# Design review: a minibinder against the PH domain of RasGAP-activating-like protein 1

A phenylalanine sits beside an arginine on a helix in the PH domain of mouse RasGAP-activating-like protein 1. Together with nearby strands and loops bearing leucines, lysines and glutamines, it makes a site that mixes oily and polar surfaces.

Target sequence: TIVREGFLLKRKEEPGGLATRFAFKKRYFRLSGRDLSYSKTPEWQVHTSIPLSCIRAVEHVDEGAFQLPHVMQVVTQDGAGTSHTTYLQCKNVNDLNQWLSALRKASA

Starting 82-residue binder: MSKEELKEKRKEEMKRRFIEAFNKTEKELEEAKKNGASKEELEKIFDRFVQTANSMAFEMEDIDGIDPLPPETGKRFAKYLQ

The two are predicted to dock like this:
């Protein structure tokens, strides 16, 4: 029931000091029929989970925004109505297109 | 050579490549600053290093939780971006 999985570089939500562009962290993502989850490693048992019902938008992010290619954003909204944007860098353009397609389909 | 030894050898090679990229970038920043480079020009040099570091992160399947730019690295580069 895993639709797509793999390492992505996830932007740290509270960028420290010097540079927001230094704030990306490697995380292993899994997309299922119910959620998008991630952990530090494929073997790590502690996961962060984002229900697909919370995903409002999945968009390519222009390279100029972070000076990094192949970045997408995932916009979520929780039960209280608070919006949150997660930025993810993919390995290459094919990886980006496949993740965009998979996430858009799963959250539709 | 065992799987464990090959994995460790690859890890050491990637660490060496990271250090080489870091040192090359620091030298470039030093030379650019001596030549009067603007803050924007210095930032572009550093951005190329970040792109390289992120690419290396994708190559290192076995190394979990590695951020492209460890905190010690940021401190060393801070003097060039201020």
């Amino acid at each position: 029931t895993i639709v797509r999985e793999g390492f992505l570089l996830k932007r740290k939500e509270e960028p420290g000091g010097l540079a927001t562009r230094f704030a990306f962290k490697k995380r292993y993502f899994r997309l299922s029929g119910r959620d998008l989850s991630y952990s530090k490693t494929p073997e790590w048992q502690v996961h962060t989970s984002i229900p697909l019902s919370c995903i409002r938008a999945v968009e390519h992010v222009d390279e100029g925004a972070f000076q990094l290619p192949h970045v997408m954003q995932v916009v979520t909204q929780d039960g209280a109505g608070t919006s949150h944007t997660t930025y993810l860098q993919c390995k290459n353009v094919n990886d980006l297109n496949q993740w965009l397609s998979a996430l858009r389909k799963a959250s539709a | 050579m065992s799987k464990e030894e090959l994995k460790e050898k690859r890890k050491e090679e990637m660490k060496r490549r990271f250090i080489e990229a870091f040192n090359k970038t620091e030298k470039e920043l030093e030379e650019a600053k001596k030549n009067g480079a603007s803050k924007e020009e210095l930032e572009k040099i550093f951005d190329r290093f970040v792109q390289t570091a992120n690419s290396m992160a994708f190559e290192m399947e076995d190394i979990d939780g590695i951020d492209p730019l460890p905190p010690e690295t940021g401190k060393r580069f801070a003097k060039y971006l201020q």

All structures and binding effects here were predicted by a model, and experiments might show something different. The starting binder could not be placed on the target with confidence. Each step was built on, and compared with, the best design up to that point, called the parent.

## Step 1: N to H at position 54

The verdict on the variant with N to H at position 54 was a far better predicted binder. The design now had a defined pose, in which this helix 2 histidine lay against target L9, F24 and L68 and hydrogen-bonded to target Q89. Its ring probably suited the spot by offering both a flat packing face and polar nitrogens. The variant became the parent.

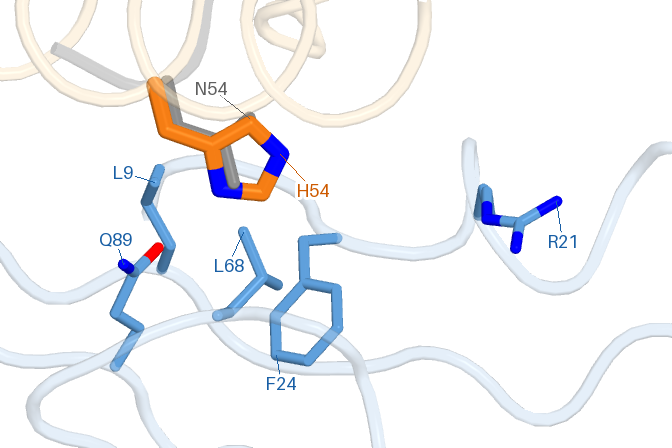
N to H at position 54, with the old side chain gray, the new one orange, and target L9, R21, F24, L68 and Q89 blue. Throughout, dashed lines are the polar contacts of just the one model drawn; the description keeps to bonds found in a majority of the models.

## Step 2: H to K at position 54

When H to K at position 54 was introduced, predicted binding was greatly impaired. No reliable pose remained. Flexible, charged lysine presumably could not replace a compact ring among the target's hydrophobic side chains, and H54 stayed.

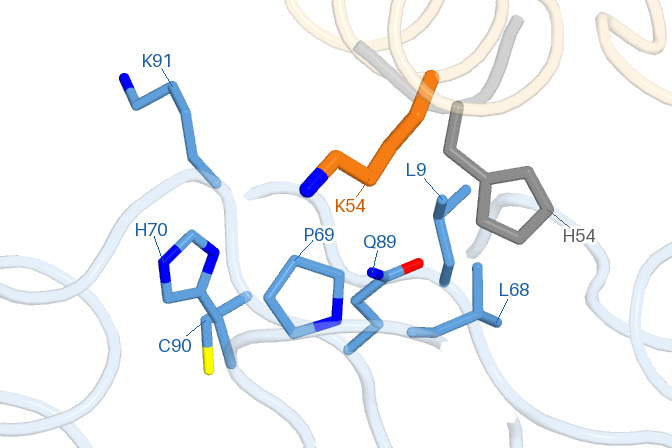
H to K at position 54, with target L9, L68, P69 and Q89.

## Step 3: F to Y at position 46, D to W at 47, L to K at 69

The binder was altered by F to Y at position 46, D to W at 47 and L to K at 69, and its modelled grip loosened sharply. In the parent, F46 had rested on target R21 and F22, D47 had formed a salt bridge with R21, and loop residue L69 had touched F22. The variant had no dependable pose and was dropped. Lost charge pairing, added bulk or polarity beside F22 could each have contributed.

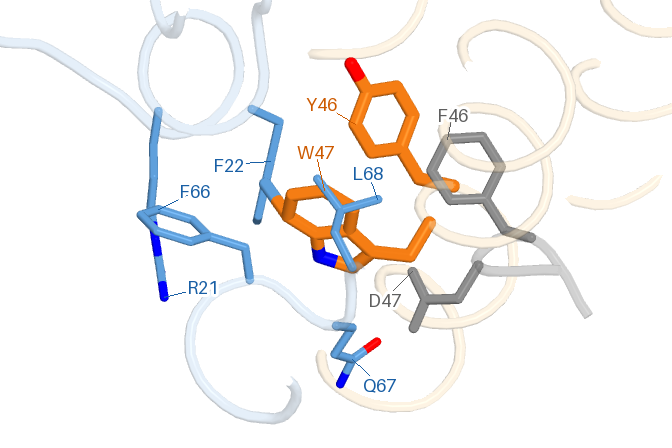
D to W at position 47 and F to Y at 46, with target R21, F22 and Q67.

## Step 4: Q to R at position 51, D to N at 64, I to S at 66

The variant with Q to R at position 51, D to N at 64 and I to S at 66 was predicted to bind better. On helix 2, R51 kept the hydrogen bond to the backbone of target Q67 and added packing against target P69. In the binder's loop, N64 drew back from target T41, while S66 only grazed target K26, as isoleucine had. Arginine's reach may have helped, but its effect was not isolated. All three were carried forward.

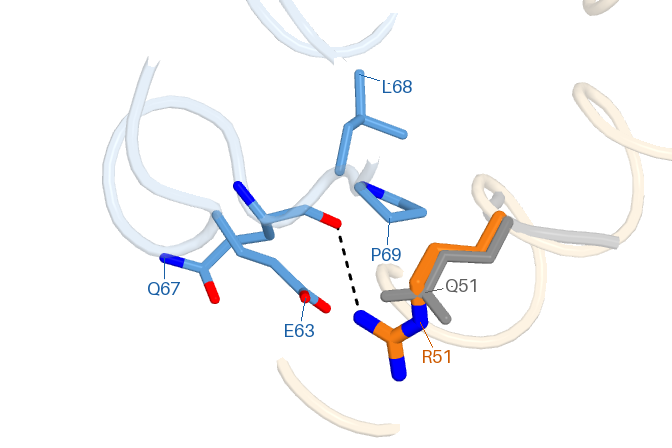
Q to R at position 51, with target E63, Q67, L68 and P69.

## Step 5: P to D at position 71

With P to D at position 71 introduced, computed binding was essentially unchanged. This helix 3 proline had made no lasting target contact, and aspartate merely brushed target K25, apparently too lightly for the opposite charges to matter. The parent was retained.

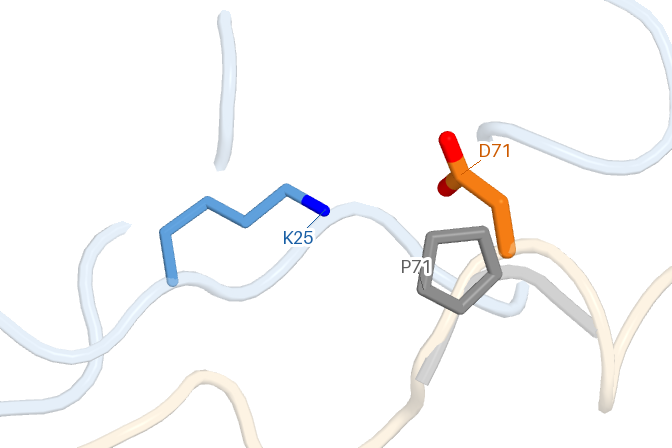
P to D at position 71, with target K25.

## Step 6: E to P at position 43

Altering the binder by E to P at position 43 left its expected grip about as it was. The helix 2 glutamate's salt bridge to target R21 gave way to a faint contact, suggesting that this bridge was dispensable. Proline was not adopted.

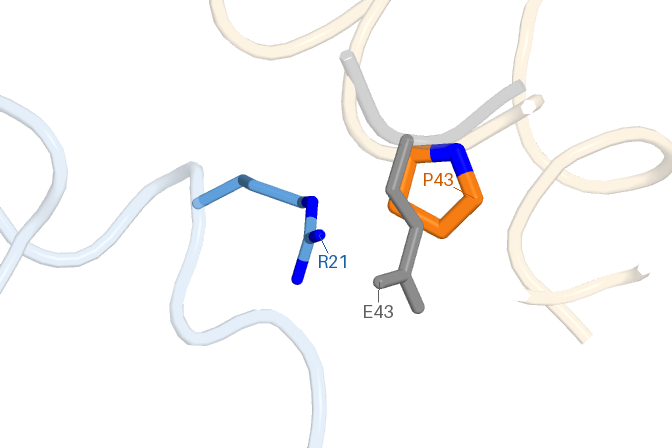
E to P at position 43, with target R21.

## Step 7: E to L at position 43, A to Q at 57, D to S at 67

The verdict on E to L at position 43, A to Q at 57 and D to S at 67 was a far poorer predicted binder. It lacked a credible pose and was discarded. In the parent, E43 had paired with target R21, the A57 backbone had hydrogen-bonded to target K26, and D67 had leaned on target K25. Since step 6 tolerated losing the glutamate, crowding at 57 or lost charge at 67 seemed likelier causes, though neither was tested alone.

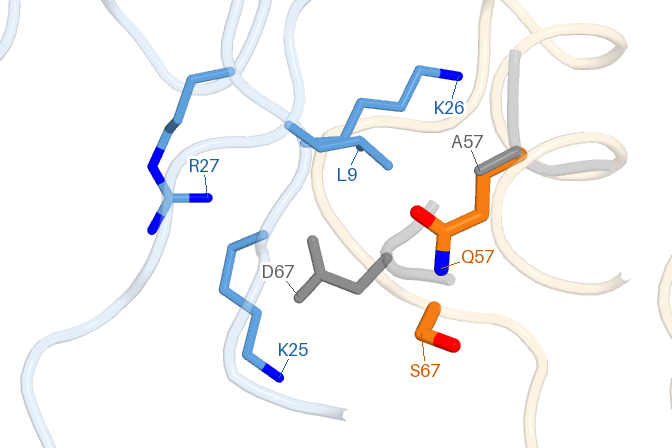
A to Q at position 57 and D to S at 67, with target L9, K25, K26 and R27.

## Step 8: N to R at position 64, D to Y at 67, L to Y at 69

When N to R at position 64, D to Y at 67 and L to Y at 69 entered the loop, predicted binding was severely impaired. R64 gained a salt bridge to the target's E43, and binder Y69 and F77 both met target F22. However, Y67 lost hold of target K25, and binder P68 left target L9. The new contacts apparently could not compensate for a less well seated loop, and the parent stood.

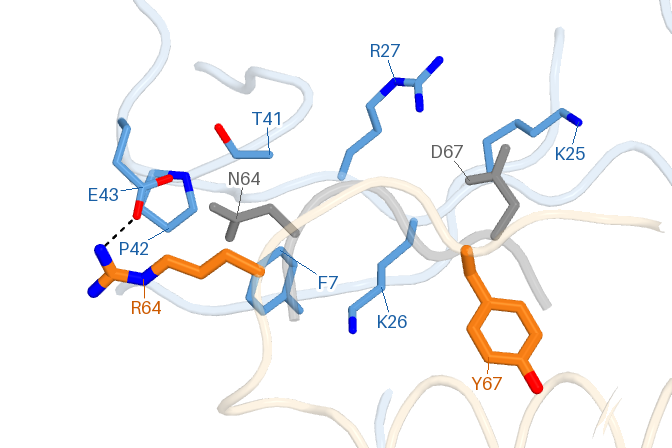
D to Y at position 67 and N to R at 64, with target K25, K26, T41 and E43.

## Step 9: M to Q at position 60, K to Y at 75

The binder was altered by M to Q at position 60 and K to Y at 75, and its modelled grip tightened. Loop position 60 kept its backbone hydrogen bond to target K26, and neither residue at 75, on helix 3, engaged the target steadily. Those contacts did not explain the gain, but a new salt bridge from binder D62 to K26 suggested an indirect effect. Both substitutions were kept.

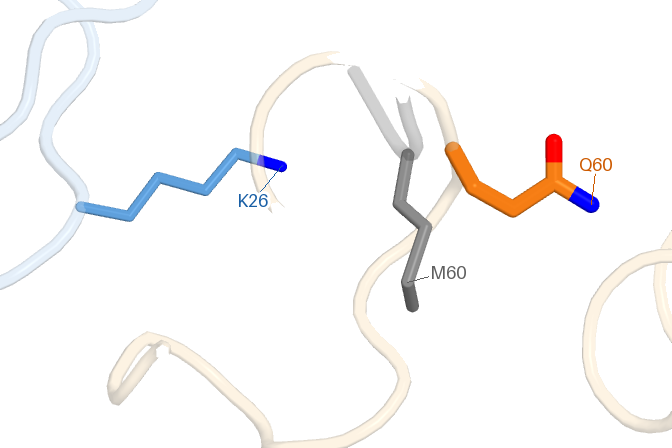
M to Q at position 60, with target K26.

## Step 10: D to Q at position 47

The variant with D to Q at position 47 was predicted to be a poorer binder. Glutamine still touched target Q67 but, being neutral, lost the salt bridge to target R21. Binder D62 and S66 also lost their respective salt bridge and backbone hydrogen bond to target K26. Charge seemed to matter more here than at binder position 43, and D47 stayed.

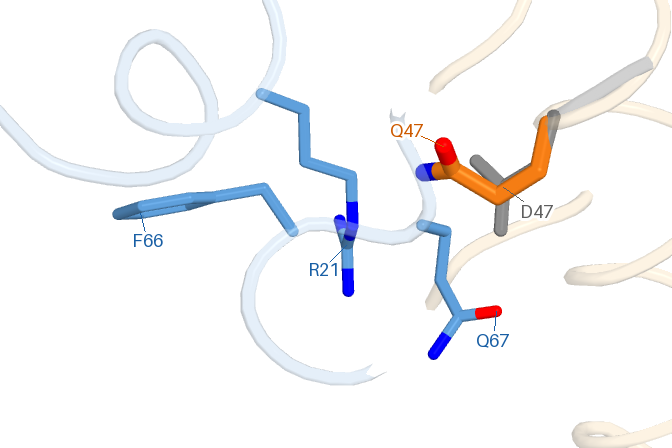
D to Q at position 47, with target R21, F66 and Q67.

## Step 11: F to L at position 58

Introducing F to L at position 58 impaired computed binding. From helix 2, phenylalanine had spanned target L8, L9, C90 and K91. Leucine missed C90, and the bridge from binder D62 to target K26 disappeared. The broad ring probably covered this patch more fully, and it was retained.

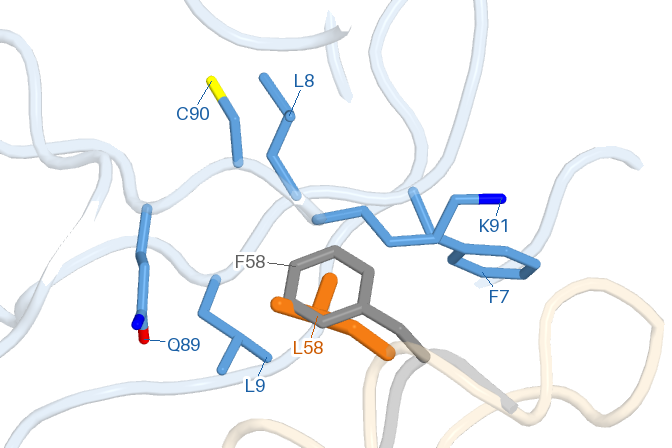
F to L at position 58, with target L8, L9, C90 and K91.

## Step 12: R to N at position 51, H to I at 54

Altered by R to N at position 51 and H to I at 54, the binder had a much looser predicted grip. N51 lost the hydrogen bond to target Q67 and scarcely reached P69. I54 touched target L9, P69 and Q89, but gave up F24, L68 and the hydrogen bond to Q89. The pose shifted, adding packing on target L18 and F22 while breaking salt bridges to R21 and K26. Extra hydrophobic contact seemed a poor exchange for these polar links, and the variant was set aside.

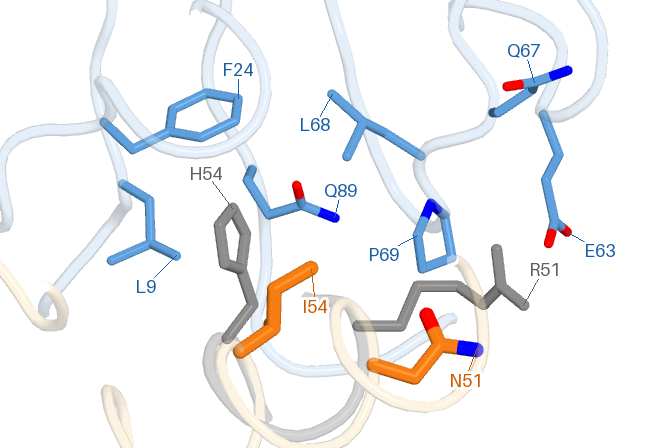
H to I at position 54 and R to N at 51, with target L9, F24, Q67, P69 and Q89.

## Step 13: F to L at position 77

The verdict on F to L at position 77 was an improved predicted binder. This helix 3 position lost its contact with target L18, while binder Y75 settled against target F22. Binder E43 released target R21, again suggesting that their bridge was optional. The smaller side chain may have let helix 3 sit more favorably, and this variant became the parent.

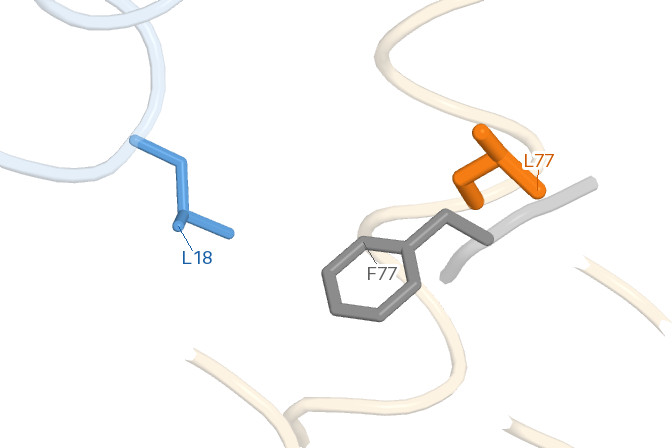
F to L at position 77, with target L18.

## Step 14: R to L at position 51, F to M at 58

When R to L at position 51 and F to M at 58 were introduced, expected binding fell steeply. L51 still met target P69, but its side chain could not hydrogen-bond to Q67. M58 kept target L9 and K91 while losing L8 and C90. Either loss could have outweighed the added packing of binder D47 on target R21. Neither substitution was kept.

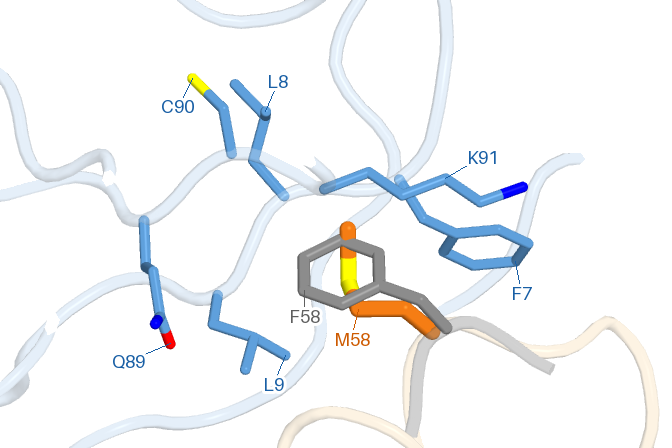
F to M at position 58, with target L8, L9, C90 and K91.

## Step 15: F to V at position 58

The binder was altered by F to V at position 58, and its modelled grip was greatly loosened. No trustworthy pose emerged. Valine is short and a weak helix former, so it may have both uncovered the target patch and unsettled helix 2. The parent was unchanged.

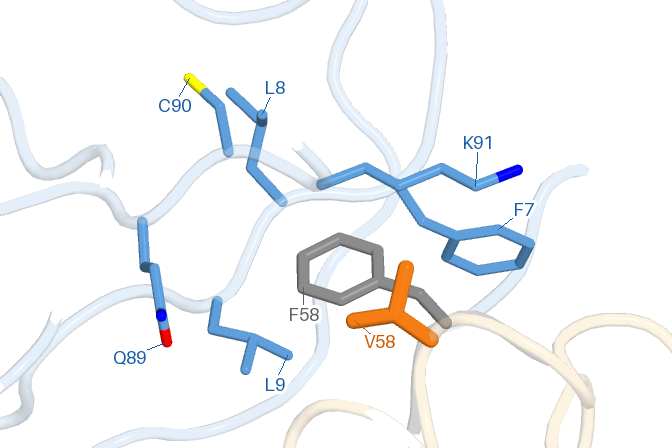
F to V at position 58, laid onto the parent's pose, with target L8, L9, C90 and K91.

## Step 16: F to I at position 58, L to V at 81

The variant with F to I at position 58 and L to V at 81 was predicted to bind far worse. I58 missed target L8 and C90, V81 lost a marginal contact with target L18, and binder R51 lost its hydrogen bond to target Q67. New contacts from binder Q60 to target K26 and binder A78 to target F22 did not rescue it. The result fitted the other replacements of F58, although V81 may have contributed. The variant was rejected.

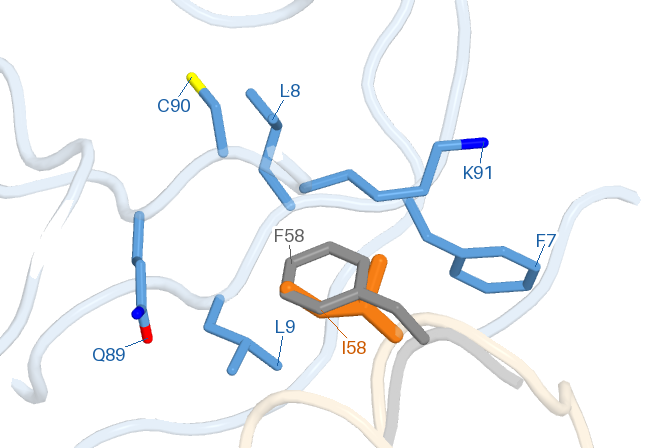
F to I at position 58, with target L8, L9, C90 and K91.

## The resulting design and the target's preferences

The best design came from step 13 and was predicted to bind far better than the start, with a confidently modelled interface. Its new residues were R51, H54, Q60, N64, S66, Y75 and L77.

Final sequence: MSKEELKEKRKEEMKRRFIEAFNKTEKELEEAKKNGASKEELEKIFDRFVRTAHSMAFEQEDINGSDPLPPETGYRLAKYLQ

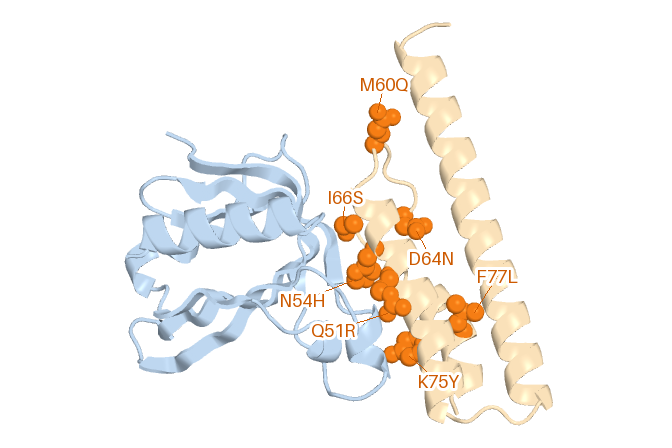
The whole final complex, with the target pale blue, the binder pale orange, and side chains that differ from the start as orange spheres.

The predictions favored an interface built around helix 2, with the clearest evidence at three binder positions. These were histidine at 54, packing against target L9, F24 and L68 and bonding to Q89; phenylalanine at 58, covering target L8, L9, C90 and K91; and aspartate at 47, pairing with target R21. A long hydrogen-bond donor at 51, reaching target Q67 and P69, was supported only by combined substitutions.

Around that core, the favored design surrounded target F22 with the large side chains of F46, L69 and Y75. Its loop offered acidic D62 and D67 to target K26 and K25 and set P68 against target L9, while the backbones of binder A57 and S66 held K26. Binder positions 43 and 71 each tolerated a substitution, and leucine was preferred to phenylalanine at 77. The predictions argued against lysine at 54, non-aromatic replacements at 58, removing the charge at 47, and combinations that pulled the loop away from target K25 and L9.